# Editing a minibinder against bacterial arsenate reductase

Target, bacterial arsenate reductase: MKNILVLCTGNSCRSQIAEGYLRHFAGDKATIYSAGIETHGVNPKAIQVMAEDGIDISKHTSNNVDEYVGIPFDYVITVCDNAKENCPYFPTNAEKFHHNFPDPARAQGSPDEVMNEFRRVRDMIKEWSASFVAEHLKD

Starting binder: DEPLTEEDLQFARWLLRRFGGDPRRIRAFADYLEREASSPAVRASAATLRRLNGAFGEDRLREFREFRRLARRGGAAAQIELYQLVVRYTRAQ

Folding the sequences together gives this model.
């Protein structure tokens, strides 16, 4: 059983989507946590696009990374875009991973264009999460 | 002098958020570090934190780099201890 932490700036969109897919693919191979540094709740559009793919994240909480001090994580994954935002500081003995994902909350355009951006980023995170589990959570 | 890393900037922003930029809280925290830290590297960083708190311009940047260098010299264990001490101290306030 691995303990996995997914970090993003706000813990409202990308890390919540990643938590949902990592939990789905990992099953009982891992316990999945997510957190951020500027927490304002789970984005309703993230909840919507995950529900469209059959995953309910409506009960997820948006958590500050400081809540997880002392948990011995095996993997820490950052999913924020280092070039465009302030990614969280979290020192750890865990093996670290990073993948830049666009922030769908920054999308501009019609409501449909915004939702399509959420779907696009959701699909990117889904694919990455499936690959991560296949590579790092082997039997 | 080397540019600050992204990790250095992440650390600085986190630290300022925890203390609200209040020099009195930072000074009191330096005293707390000397008393409570187990790691010699973390304990040694208290003096640098005090100098950082009183410094301006290039001296402030120099002291911040030294504070980071000392914590990094202690490895992940020292950096984790420092993180935990900041959280513990700022929750108690």
């Amino acid at each position: 059983m691995k303990n996995i932490l997914v970090l993003c700036t706000g813990n409202s969109c990308r890390s919540q989507i990643a938590e949902g897919y990592l939990r789905h693919f990992a099953g009982d191979k891992a316990t999945i946590y997510s957190a951020g540094i500027e927490t304002h709740g789970v984005n309703p559009k993230a909840i919507q696009v995950m529900a469209e793919d059959g995953i309910d994240i409506s009960k997820h909480t948006s958590n500050n990374v400081d809540e997880y001090v002392g948990i011995p994580f095996d993997y820490v994954i950052t999913v924020c875009d280092n070039a465009k935002e302030n990614c969280p500081y979290f020192p750890t003995n865990a093996e670290k991973f990073h993948h830049n994902f666009p922030d769908p909350a920054r999308a501009q355009g019609s409501p449909d264009e915004v939702m399509n951006e959420f779907r696009r980023v959701r699909d990117m995170i889904k694919e990455w999460s499936a690959s991560f589990v296949a590579e790092h959570l082997k039997d | 002098d080397e540019p600050l890393t992204e990790e250095d900037l992440q650390f600085a922003r986190w630290l300022l958020r925890r203390f609200g930029g209040d020099p009195r809280r930072i000074r009191a925290f330096a005293d707390y570090l000397e008393r409570e830290a187990s790691s010699p590297a973390v304990r040694a960083s208290a003096a640098t934190l005090r100098r950082l708190n009183g410094a301006f311009g290039e001296d402030r940047l120099r002291e911040f780099r030294e504070f980071r260098r000392l914590a990094r010299r202690g490895g992940a264990a020292a950096q984790i201890e420092l993180y935990q001490l900041v959280v513990r101290y700022t929750r108690a306030q």

All structures and outcomes here are computed predictions, and none comes from a laboratory measurement.

1. The first candidate makes the binder edits W14K and Q79V. W14, in helix 1, rests against target Y89, while Q79, in helix 5, only grazes target Y89 and P91. Predicted binding is far weaker, and no reliable complex emerges. Replacing an aromatic ring with a flexible, charged lysine may leave the tyrosine unsupported, though Q79V could contribute.

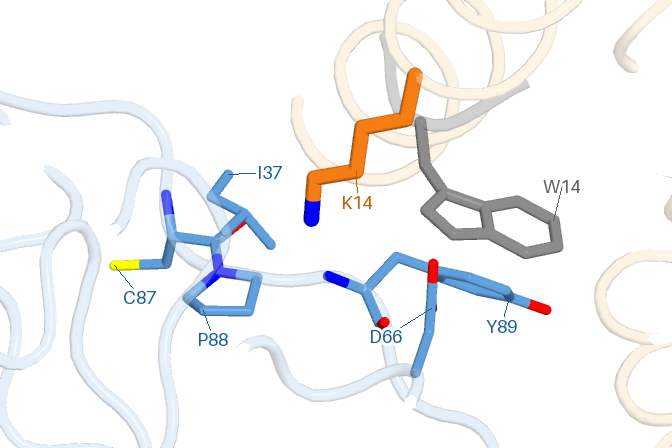
W14K overlaid on the starting pose near target P88 and Y89, with the old side chain gray, the new one orange and target residues blue. In every panel, a dashed line is a polar contact in that particular model; the description keeps to bonds found in a majority of the models.

2. Next come F11I and Y83L. Binder F11, in helix 1, touches target Y89; binder Y83, in helix 5, hydrogen-bonds to target D66 and lies against V69, Y89, F90 and P91. The pair makes predicted binding much weaker and the binder's placement uncertain. The smaller aliphatic replacements probably cannot fill the space of two rings, and leucine cannot supply the hydrogen bond.

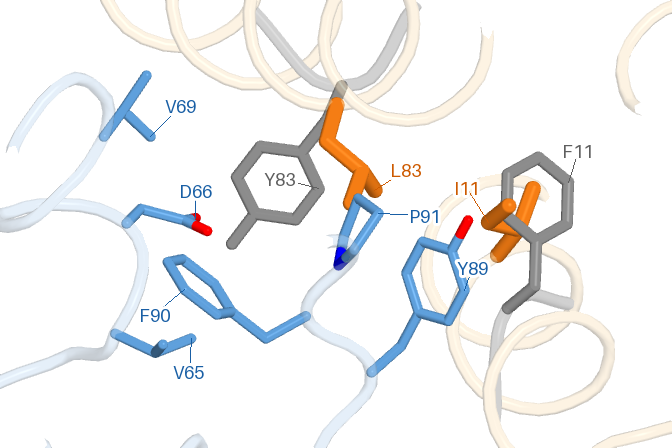
Y83L and F11I on the starting pose, near target D66, V69 and Y89.

3. F11A and I80V shorten two binder side chains: F11, beside target Y89, and I80, which meets target P91 and T92 from helix 5. Predicted binding falls far below that of the start, with no dependable pose. Lost nonpolar contact is a likely cause, but the edits cannot be judged separately.

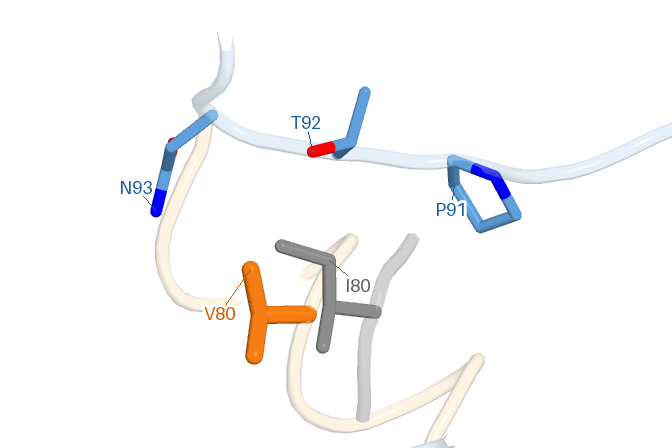
I80V on the starting pose, near target P91, T92 and N93.

4. V87A trims a helix 5 valine that leans on target D66. This candidate is predicted to bind much more weakly, and its position is unresolved. Valine's branched side chain may provide a close fit that alanine is too short to reproduce.

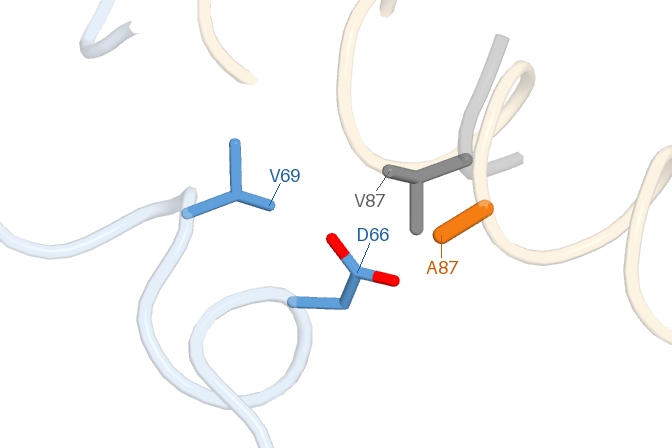
V87A with target D66 and V69.

5. E7Q changes a helix 1 glutamate that touches target Y89. The result is far weaker predicted binding, without a trustworthy complex. Glutamine has nearly the same shape, which suggests that the negative charge matters, although the tyrosine contact does not explain why.

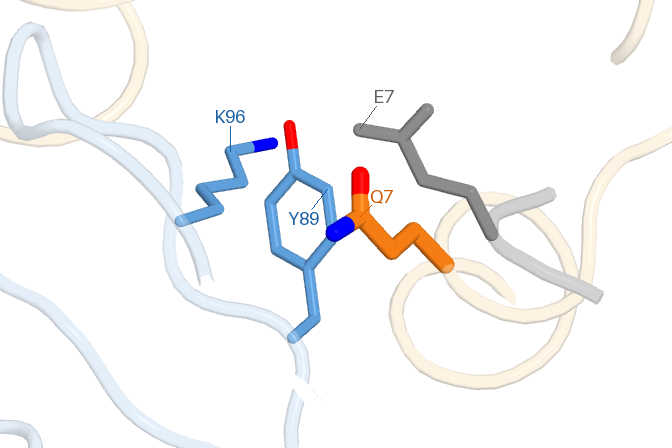
E7Q on the starting pose, near target Y89 and K96.

6. This candidate combines W14F and Q79E. Binder W14 lies against target Y89, and binder Q79 brushes target Y89 and P91. Predicted binding is stronger, making this the best design so far, and both edits carry forward. F14 keeps the tyrosine contact, while E79 hydrogen-bonds to Y89 and sits against it and P91. Binder E7 trades target Y89 for a salt bridge with K96, and binder E6 reaches target N82, though some helix 5 contact with target V69 and F90 is lost. Adding a good hydrogen-bond acceptor while keeping a ring beside Y89 may explain the gain, but neither edit is tested alone.

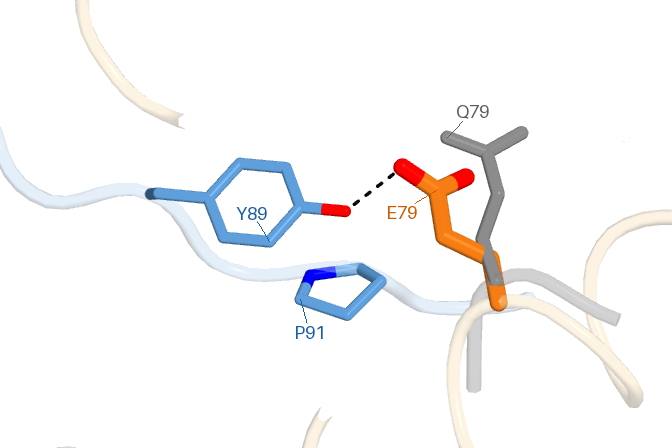
Q79E with target Y89 and P91.

7. F11M comes together with Q84I. Binder F11 adjoins target Y89, and Q84, in helix 5, now hydrogen-bonds to the backbone of target V69. Compared with the best design so far, predicted binding is much weaker, and the modelled arrangement is unreliable. Methionine lacks a flat ring and isoleucine's side chain cannot donate a hydrogen bond; either loss could matter.

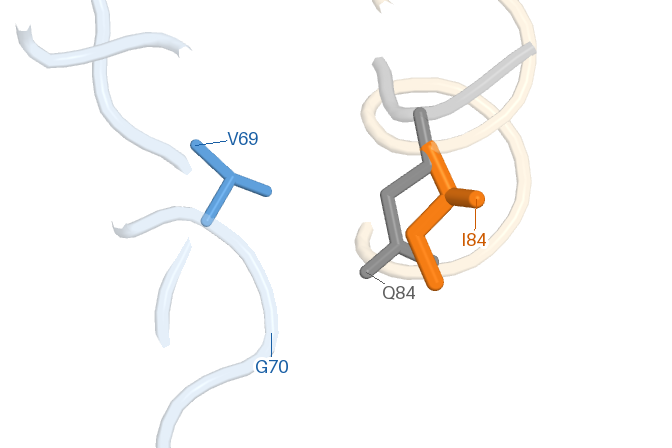
Q84I on the preceding best pose, near target V69 and G70.

8. F11L and R13N both fall in helix 1. Binder F11 contacts target Y89, while binder R13 lies along target N86 and hydrogen-bonds to it. Predicted binding weakens sharply, leaving no credible pose. Leucine may be a poor substitute for the ring at position 11, although this pair cannot establish that by itself.

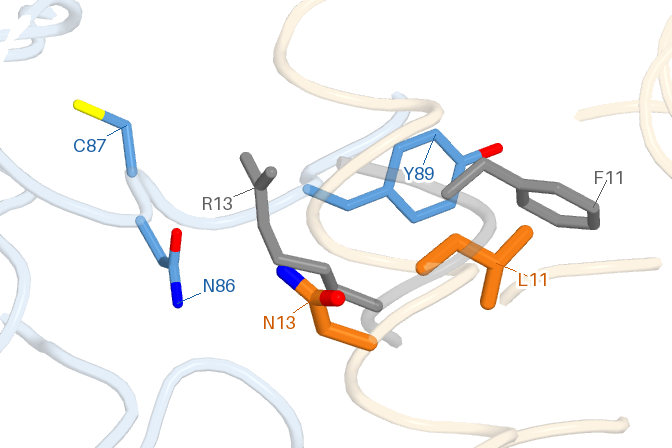
R13N and F11L on the preceding best pose, near target N86, C87 and Y89.

9. Q84R and V87R put two arginines on helix 5, where Q84 bonds to the backbone of target V69 and V87 touches target D66. Much weaker binding is predicted, and the binder has no settled placement. Although arginine could pair with aspartate, it may be too long for the space at position 87.

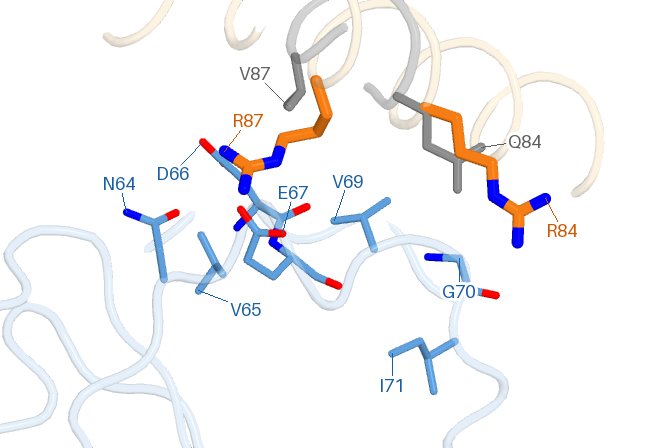
V87R and Q84R on the preceding best pose, near target D66, E67 and V69.

10. F14Y adds a hydroxyl to a binder ring beside target Y89, and Y83F removes the one that bonds to target D66. Predicted binding is far weaker. Y14 still meets Y89, but F83 loses D66 and Y89, resting on target V69, F90 and P91. Binder Q84 loses its backbone hydrogen bond, and a new salt bridge from binder R17 to target E38 does not compensate. The missing bond to D66 is a plausible cause, though F14Y may share responsibility.

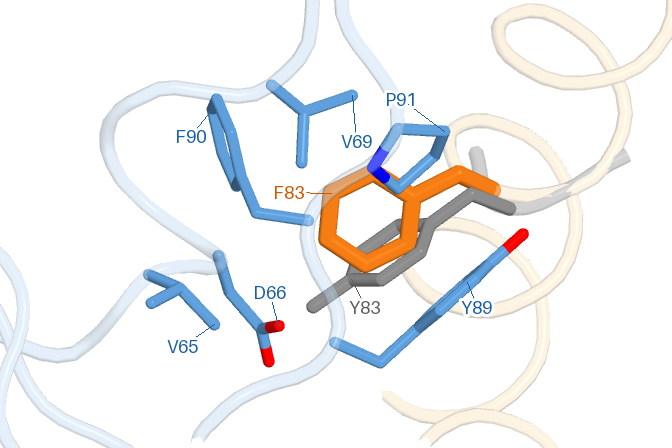
Y83F with target D66, V69, Y89, F90 and P91.

11. R18Q and I80Q introduce two glutamines. R18, in helix 1, forms a salt bridge with target D66, and binder I80 nestles against target V69, P91 and T92. The prediction is for much weaker binding, with no well-defined complex. Losing a charge pair and putting an amide on a largely nonpolar patch could both be costly.

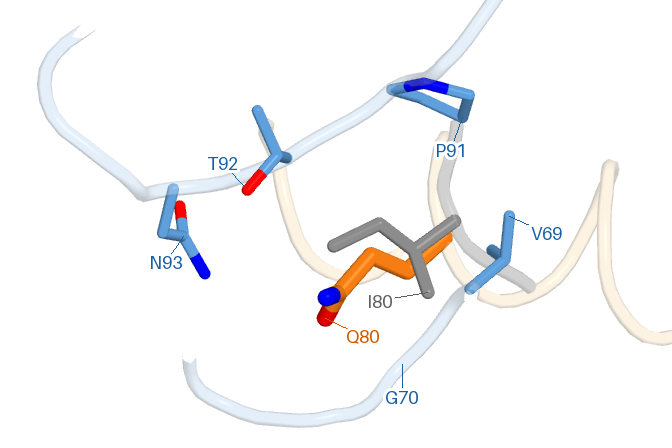
I80Q on the preceding best pose, near target V69, P91 and T92.

12. V87E replaces the binder valine next to target D66. Predicted binding becomes far weaker, and the new contacts cannot be read reliably. Repulsion between the acids is possible, but the alanine and arginine candidates suggest that valine's size and shape matter too.

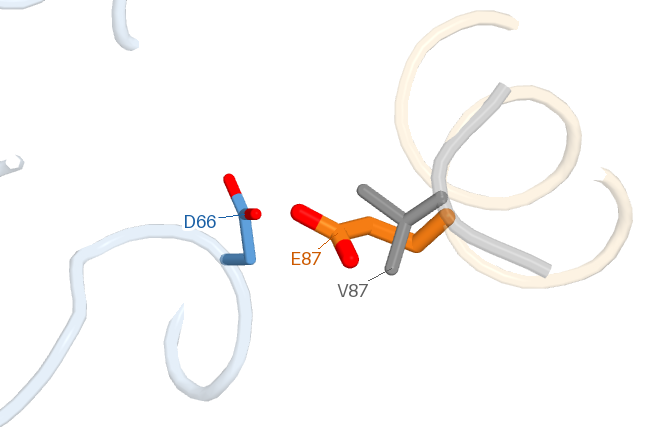
V87E on the preceding best pose, beside target D66.

13. R13N now appears alone, shortening the binder residue that touches and hydrogen-bonds to target N86. Stronger binding is predicted, so the edit joins the best design so far. N13 stays against N86 without the hydrogen bond. Binder E7 regains contact with target Y89, and R68, in helix 4, now hydrogen-bonds to that tyrosine, while binder E79 lies less closely against it. These shifts do not clearly explain the gain. The result does point to F11L as the likelier problem in candidate 8.

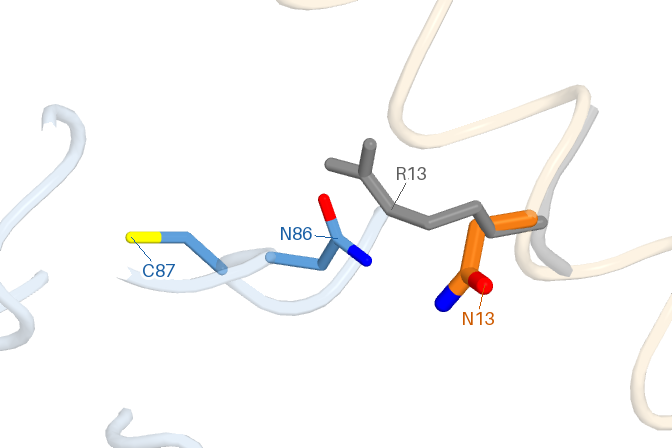
R13N with target N86 and C87.

14. F11W enlarges the binder ring at target Y89, and V87K puts lysine in place of the valine at target D66. Together they give far weaker predicted binding and an uncertain pose. Both replacements may crowd closely fitted sites, even though lysine's charge complements aspartate.

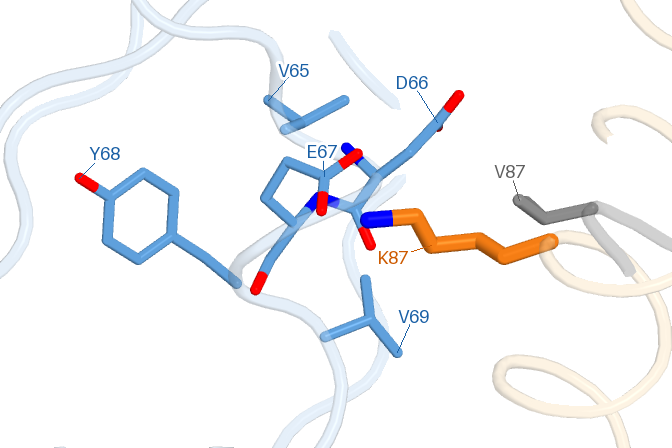
V87K on the preceding best pose, near target D66, E67 and V69.

15. F14P is paired with I80R. Binder F14 sits against target Y89, and binder I80 against target V69 and P91. Predicted binding is much weaker, with no convincing arrangement of the chains. Proline removes the aromatic ring and may distort helix 1, while arginine brings charge to a nonpolar surface.

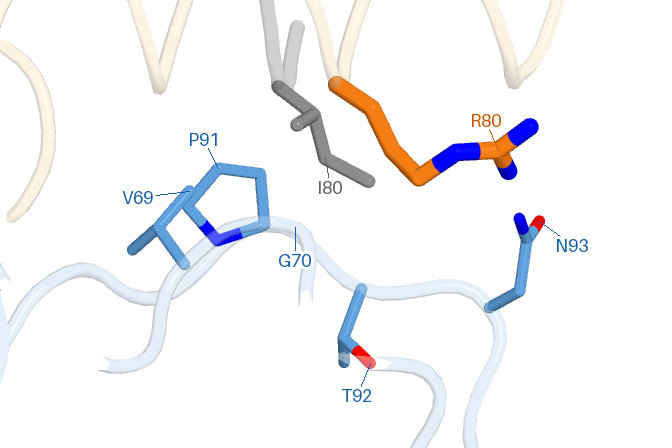
I80R on the preceding best pose, near target V69, P91 and T92.

16. A76V and Q84R alter helix 5, where A76 touches target N93 and Q84 bonds to the backbone of target V69. Predicted binding is stronger, and both edits are kept. V76 reaches target T92 as well as N93, and R84 preserves the backbone bond, while contacts around target N86 and Y89 rearrange. Valine's extra bulk may fill spare room, but either edit could supply the gain. Because R84 is tolerated here, V87R looks like the main liability in candidate 9.

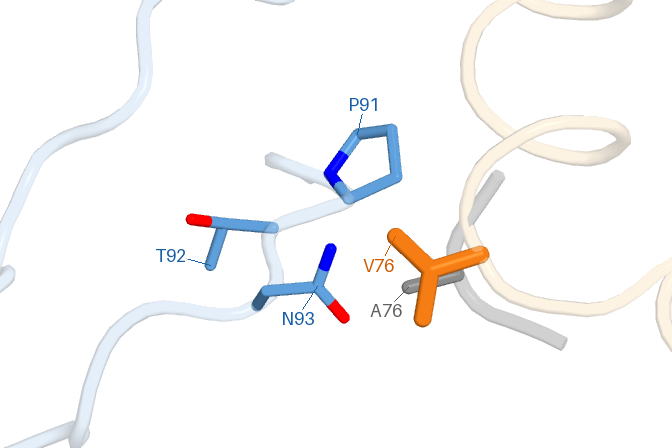
A76V with target P91, T92 and N93.

Candidate 16 is the best overall. It carries R13N, W14F, A76V, Q79E and Q84R, and its predicted binding is far stronger than that of the start, with a confidently modelled interface.

Final binder: DEPLTEEDLQFANFLLRRFGGDPRRIRAFADYLEREASSPAVRASAATLRRLNGAFGEDRLREFREFRRLARRGGVAAEIELYRLVVRYTRAQ

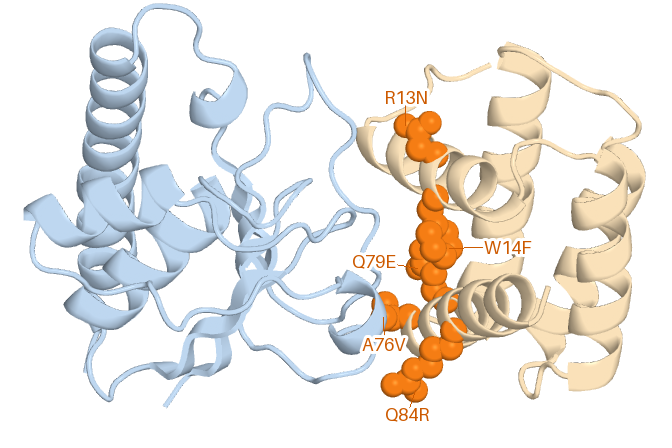
The final complex, with the target pale blue, the binder pale orange and side chains that differ from the start as orange spheres.

The predictions favor a binder whose helices 1 and 5 engage two sites on this target. At the loop residue Y89, they favor phenylalanine at binder positions 11 and 14 and a hydrogen-bonding glutamate at 79. At the helical residue D66, they favor salt bridges from binder R18 and R91, a tyrosine hydroxyl at 83 and a compact valine at 87.

Around these sites, branched nonpolar side chains suit binder position 80, against target V69, G70 and P91, and position 76, against target T92 and N93. The models also favor an acid at 7 facing target K96, a donor at 84 for the backbone of target V69, and asparagine at 13, which hydrogen-bonds to target N86 in the final complex.

The clearest things to avoid are neutralizing binder E7 and making binder V87 smaller or charged, even with a charge that complements target D66. Replacing binder F11, R18, I80 or Y83, or giving up the ring at 14, also accompanies much weaker predicted binding, though that evidence comes only from paired edits.